# Nanobody replacements at the PqqD surface

The nanobody covered a patch of coenzyme PQQ synthesis protein D (PqqD) from *Methylomonas methanica* where helices meet strands and short loops, and where hydrophobic side chains lie among polar and charged ones. All structures and binding changes here came from computer predictions, with nothing measured.

Target sequence: MSRVYRLETPPVIVSDYNDEVVVYNILSTSVHLLDSFSFRLLLSANQSTGNNELIEDAERELKISFESAKEYVDNALIAFRKLGLLA

Starting nanobody: QVQLVESGGSLVQPGGSLRLSCAASGRDFSLRNVGWFRQAPGKEREFVAAITARGDRTNYADSAKGRFTLSRDNTKNTVYLQMNSLKPDDTAVYYCAAIYGFTDLYREDLYDYWGQGTQVTVSS

Here is the predicted structure of the unmutated complex.
Amino acid sequence: MSRVYRLETPPVIVSDYNDEVVVYNILSTSVHLLDSFSFRLLLSANQSTGNNELIEDAERELKISFESAKEYVDNALIAFRKLGLLA
Amino acid sequence: QVQLVESGGSLVQPGGSLRLSCAASGRDFSLRNVGWFRQAPGKEREFVAAITARGDRTNYADSAKGRFTLSRDNTKNTVYLQMNSLKPDDTAVYYCAAIYGFTDLYREDLYDYWGQGTQVTVSS
């Protein structure tokens, strides 16, 4: 069972199925697969959530150190920008 | 930071089998998705197969489907690529690579950490 919906920020069509999220970038026509946490991170980043809060969320959700959570978030934000999912 | 070391590459006859290993040092390997890529002489590096951090999903290139199997052992910080029914076209340097969080695993430009490669040669 999947849910399909559209977001304005980022401008994507989303298909959410279990722990897998398919993200279609309307502008670039590219398709991306994210796990559930990375998708929530994408949404938070697009809502201007500060980097420290993103890192704390990763630290808590993934049960990892601050240093590892910072690495996770930094790399994810770089990837999102490369993919046109974050400005 | 993470270091990745591939091993298991060797010379093998067509139809043979090999198991490649990607051993990681550094923290949080169990949170990283791992992809295998290969580069034949004179060709661009291409995606072979990838496995998610939990090991619950694998993706295979068309050239690998049905012949190659990925698995991982997070207690040993190692990912294994079992390669069966090897063909001369499989001859290449095989690289493992790692990335957090993303499951869009065929895109090599998203991977942060790369091993040095291990040579696989399939020849009579």
């Amino acid at each position: 069972m999947s849910r399909v919906y559209r977001l304005e920020t980022p401008p994507v069509i989303v298909s959410d199925y279990n722990d897998e999220v398919v993200v279609y970038n309307i502008l670039s026509t590219s398709v991306h697969l994210l796990d559930s946490f990375s998708f929530r991170l994408l949404l938070s980043a697009n809502q201007s959530t500060g980097n420290n809060e993103l890192i704390e969320d990763a630290e808590r959700e993934l049960k990892i150190s601050f240093e590892s959570a910072k690495e996770y978030v930094d790399n994810a934000l770089i990837a999102f920008r490369k993919l046109g999912l974050l400005a | 930071q993470v270091q990745l070391v591939e091993s298991g590459g060797s010379l093998v006859q067509p139809g043979g089998s090999l198991r490649l290993s990607c051993a990681a040092s550094g923290r949080d390997f169990s949170l990283r998705n791992v992809g295998w890529f290969r580069q034949a002489p004179g060709k661009e590096r291409e995606f072979v197969a990838a496995i998610t951090a939990r090991g619950d999903r694998t993706n295979y290139a068309d050239s690998a489907k049905g012949r190659f199997t990925l698995s991982r052992d997070n207690t040993k910080n190692t990912v294994y690529l079992q390669m069966n029914s090897l063909k001369p076209d499989d001859t290449a340097v095989y690289y493992c690579a790692a990335i957090y969080g993303f499951t869009d695993l065929y895109r090599e430009d998203l991977y942060d950490y790369w091993g040095q490669g291990t040579q696989v040669t399939v020849s009579s």

Numbering runs sequentially along each chain, without an antibody scheme. Each design was made from, and compared with, the parent sequence, meaning the best one up to that point.

## G101D/D104T

These replacements moved an acidic side chain within CDR3. The starting nanobody had no confident pose, so neither old residue had known contacts. The design scored below the parent sequence and was dropped. It could not be placed reliably either, leaving no structural explanation.

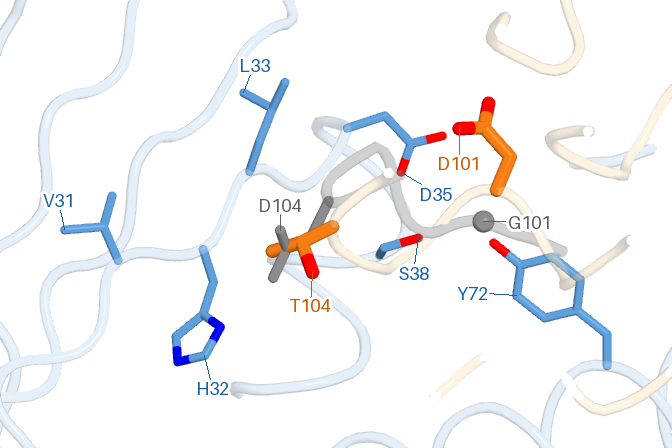
G101D/D104T near target H32, L33 and D35, with old side chains gray, new ones orange and target residues blue. Only one of the repeated predictions is pictured each time, with dashes for its possible hydrogen bonds; the text follows the consensus of the predictions, so the two can differ.

## L31I

Binder L31 in CDR1, likewise without known contacts, became its isomer isoleucine. The replacement was predicted to be helpful and was kept. The nanobody now had a credible pose, with I31 against target I64. Branching nearer the backbone may suit this hydrophobic loop residue.

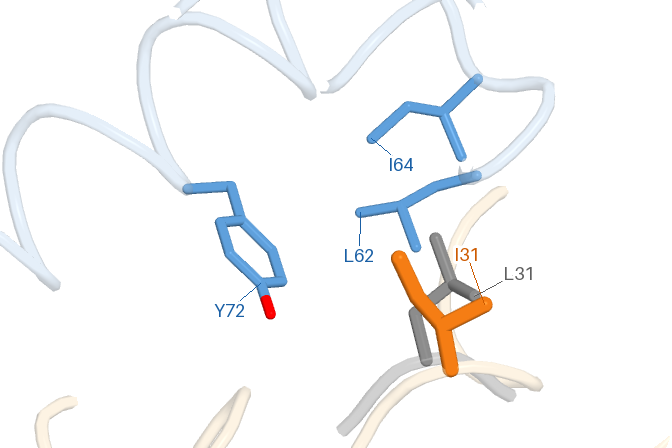
L31I with target L62, I64 and Y72.

## G101T/F102N

In CDR3, G101 had a backbone-to-backbone hydrogen bond with target D35, while F102 lay against target L34, A79, F80 and L83. This design was superior by the score and became the parent sequence.

T101 packed on target A76 and F80. N102 took over the D35 bond, and its backbone also bonded to target S38. Binder T103 lost a backbone bond to target L33 but joined binder R107 on target L83, and binder L110 reached target K82. The loop seems to have reseated, though neither replacement can be credited alone.

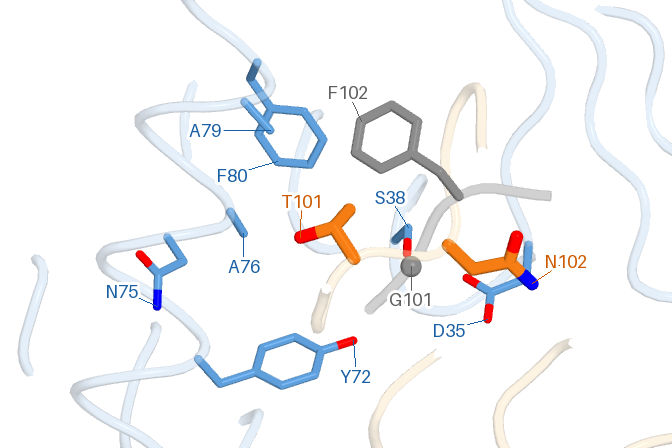
G101T/F102N with target D35, S38, A76 and F80.

## N102W

Binder N102, resting on target D35 with its backbone bonded to D35 and S38, became tryptophan. The design was expected to be a weaker binder and was discarded. W102 kept the D35 contacts and reached target L34, but the S38 bond disappeared and binder T101 left target F80. The large ring probably fitted this polar spot poorly.

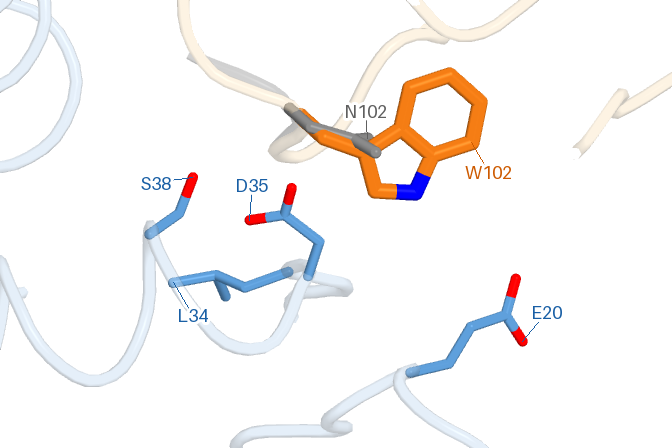
N102W with target L34, D35 and S38.

## N102V

The same asparagine, beside target D35 and S38, became valine. This scored far below the parent sequence, so N102 stayed. V102 lay on target F80 with neither hydrogen bond, binder T101 shifted from F80 to target Y72, and binder D104 lost its backbone pairing with target L33. A hydrophobic side chain here may pull the loop away from its backbone anchors.

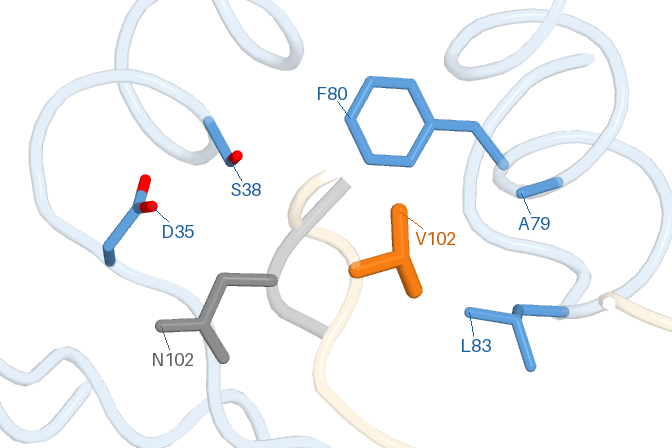
N102V with target D35, S38 and F80.

## D109E

Binder D109 in CDR3, whose backbone bonded to target K82, was lengthened by one methylene. The design was expected to be a much stronger binder and was carried forward. E109 made the same bond, while binder T101 lost contact with target F80 and binder T103 with target L83. These contacts did not explain the gain.

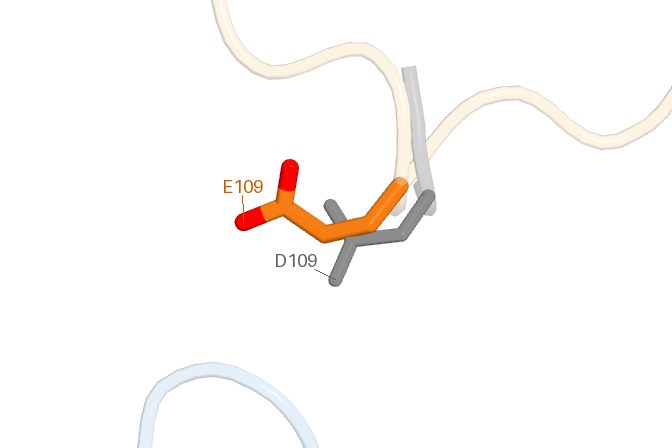
D109E, with no target residue near enough to be drawn.

## R107I

Binder R107 in CDR3 had been packing on target L83. Isoleucine there was predicted to be very harmful and was not kept. I107 only grazed L83, although binder T101 regained target F80. Arginine's long, flexible chain probably reached the leucine in a way that a short, branched one could not.

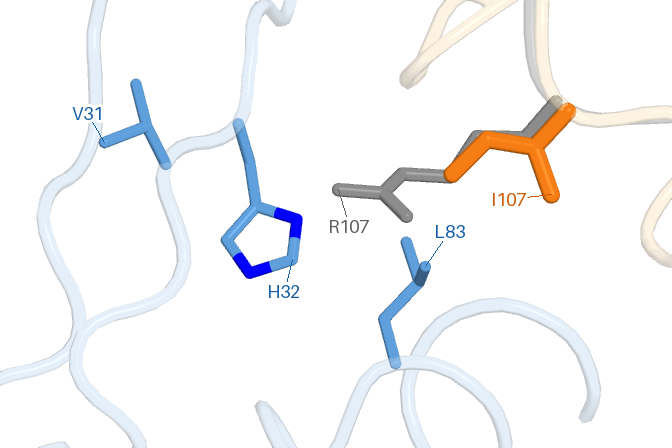
R107I with target V31, H32 and L83.

## T103S/R107Y

Binder T103 lay on target L34, and R107 on target L83. With serine and tyrosine in their places, the design was far inferior by the score and was dropped. No dependable pose emerged. Losing threonine's methyl group, arginine's flexible reach or both may have loosened the loop.

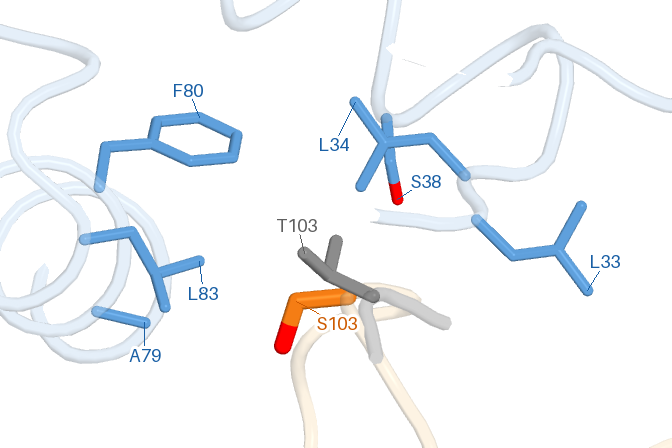
T103S with target L33, L34, F80 and L83.

## L110P

Binder L110 in CDR3 touched target A79, K82 and L83. The proline design scored far below the parent sequence, which stood. P110 kept A79 and L83 but missed K82, and binder R107 came off L83. New contacts from binder R57 to target E20 and binder Y106 to the target V31 backbone did not compensate. Proline's short, rigid ring may have distorted the loop.

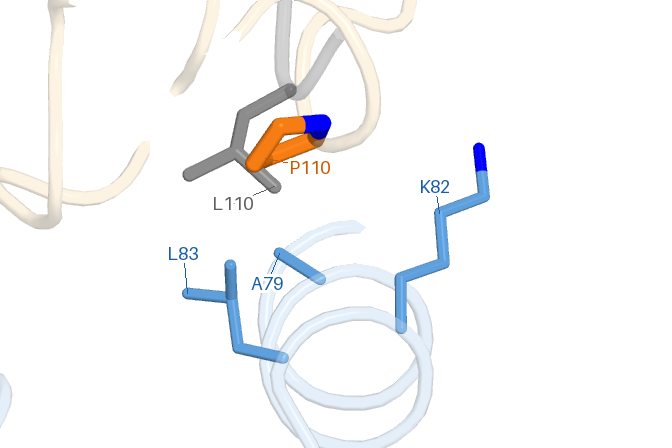
L110P with target A79, K82 and L83.

## Y100F

Binder Y100 in CDR3 hydrogen-bonded to target E71 and packed on target E71, Y72 and N75. Removing its hydroxyl was predicted to be harmless but no improvement, so tyrosine stayed. F100 kept the packing without the bond, suggesting that the bond added little.

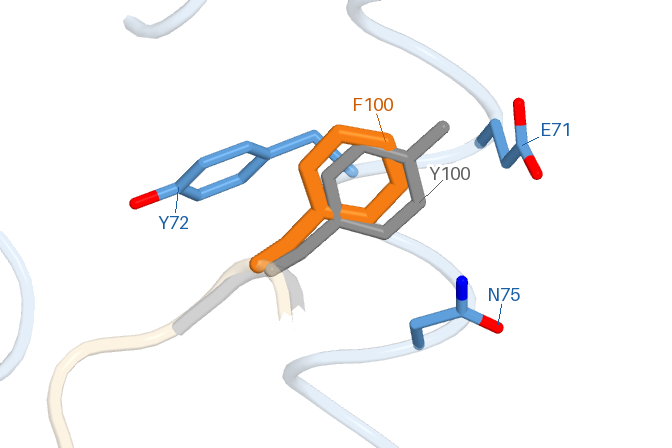
Y100F with target E71, Y72 and N75.

## T101K/N102G

In the parent sequence, T101 bonded to target S38 and packed on target A76, while N102 held target D35 and S38 through its backbone. The design was expected to be a far weaker binder and was set aside. Its pose was uncertain. Lysine's bulk and charge, or glycine's flexibility, could have unsettled the loop.

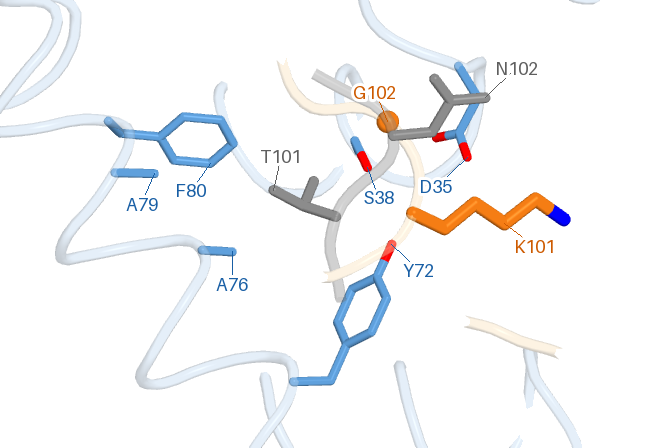
T101K/N102G with target D35, S38 and A76.

## D112E

Binder D112 in CDR3, resting on target N75, became glutamate. The design scored about level with the parent sequence and was not adopted. E112 still touched N75, and binder R57 met target E20. Either length of acid apparently fitted.

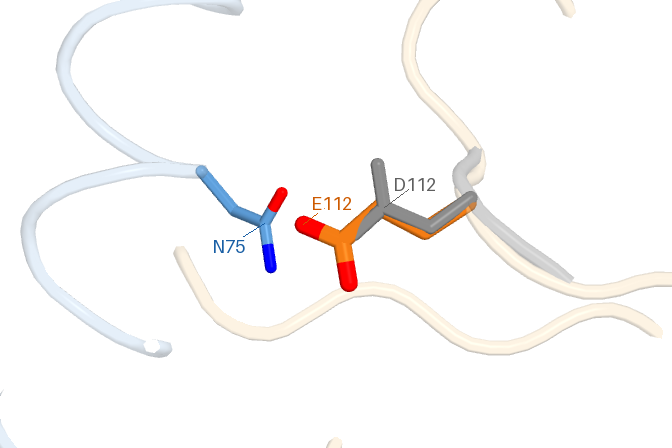
D112E with target N75.

## I31L/E109D

Binder I31 touched target I64, and the E109 backbone bonded to target K82. Returning both to their starting residues was predicted to be very harmful, so I31 and E109 remained. L31 and D109 made those same contacts, and others appeared, including binder T101 on target F80 and binder D104 on target L83. The contacts did not account for the drop, but it agreed with the earlier single replacements.

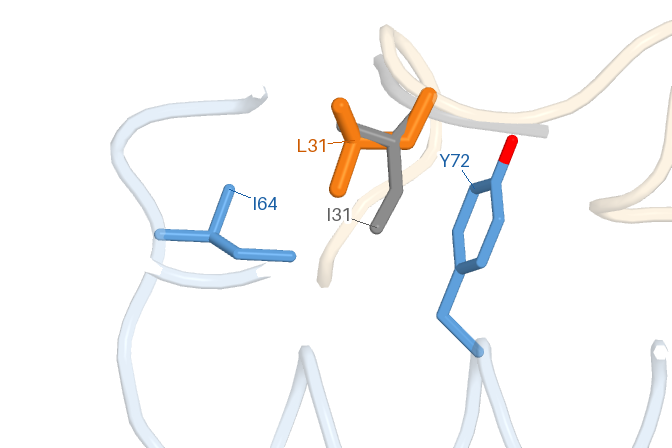
I31L with target I64 and Y72.

## R27Y/D28E

In CDR1, R27 formed salt bridges with target E67 and E71, while D28 bonded to target S68 and sat near the like charge of E71. The design was inferior by the score and was dropped. Y27 merely brushed S68 and E71, and E28 packed on target I64 and S68 without the bond. Losing a positive charge beside these glutamates, the S68 bond or both probably mattered.

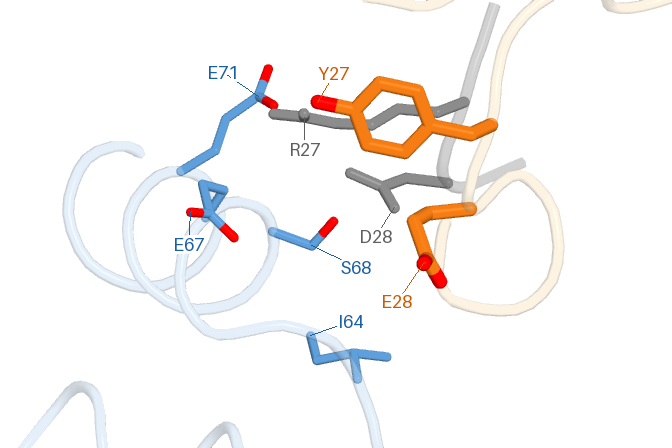
R27Y/D28E with target I64, E67, S68 and E71.

## T101K

Binder T101, bonded to target S38 and packed on target A76, became lysine, this time with N102 intact. The design scored far below the parent sequence and was discarded. It could not be placed with confidence, so lysine alone sufficed to upset the pose. A long, charged side chain probably has no room against this helix.

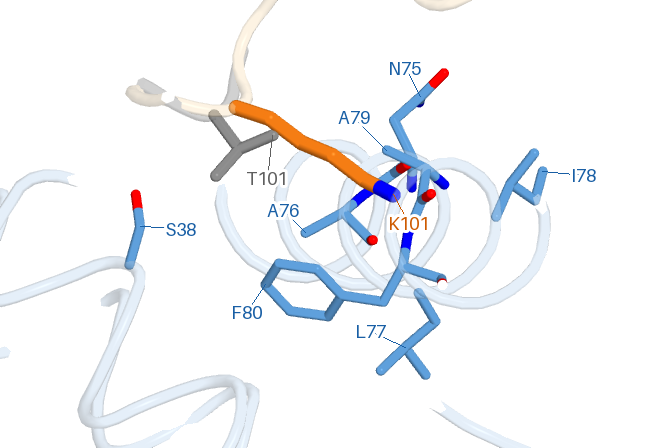
T101K laid onto the parent sequence's pose, with target S38, A76 and F80.

## Y100L/T103I

Binder Y100 bonded to target E71 and packed on E71, Y72 and N75, while binder T103 touched target L34. The pair was predicted to be helpful and was kept.

L100 stayed on E71 and Y72, and I103 packed on target A76 and F80. Binder T101 gained Y72 and N75, and the binder N102 backbone bonded to Y72. Binder D28 no longer sat close to E71, while binder E109 and L110 let go of target K82. Better hydrophobic coverage of the helix may explain the gain, but neither replacement was tested alone.

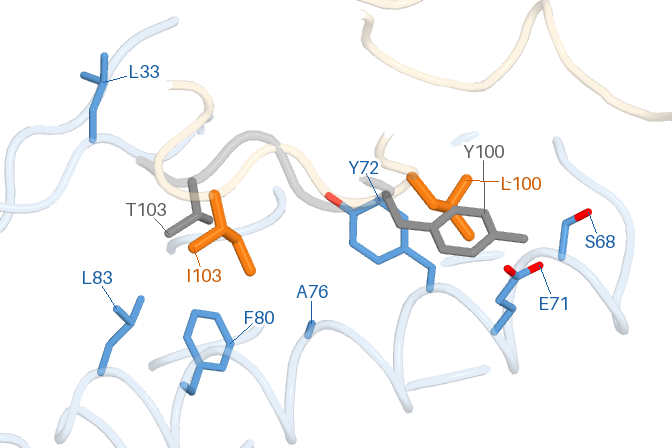
Y100L/T103I with target E71, Y72, A76 and F80.

## The resulting nanobody

The best design combined L31I/Y100L/G101T/F102N/T103I/D109E. It had a confidently modelled interface and was expected to be a far stronger binder than the start.

Final sequence: QVQLVESGGSLVQPGGSLRLSCAASGRDFSIRNVGWFRQAPGKEREFVAAITARGDRTNYADSAKGRFTLSRDNTKNTVYLQMNSLKPDDTAVYYCAAILTNIDLYREELYDYWGQGTQVTVSS

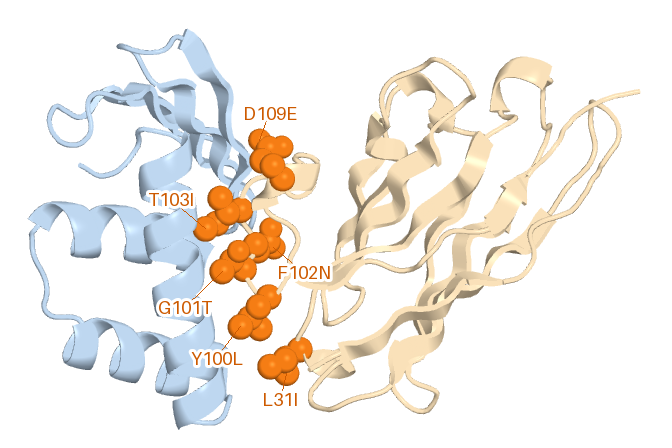
The final complex, with the target pale blue, the binder pale orange and side chains differing from the start as orange spheres.

## What the predictions favor against PqqD

CDR3 carried most of the interface. Against the target helix from E71 to L83, the predictions favored hydrophobic L100 and I103 as a pair, compact T101, and L110 on target A79. Position 102 favored small, polar asparagine, its backbone bonded to target D35, S38 and Y72. Binder D104 bonded to target H32 and L33, Y106 and R107 to the target V31 backbone, and R107 also covered target L83. Glutamate was strongly preferred to aspartate at 109, for no evident structural reason.

Outside CDR3, the predictions favored isoleucine at 31 against target I64, and keeping R27 and D28 together. Binder R32 and R57 formed salt bridges with target E71 and E20, though neither was varied.

The replacements to avoid were lysine at 101, tryptophan or valine at 102, isoleucine at 107, proline at 110 and the pair T103S/R107Y. Extra contacts alone were a poor guide, since several designs gained them and still scored lower.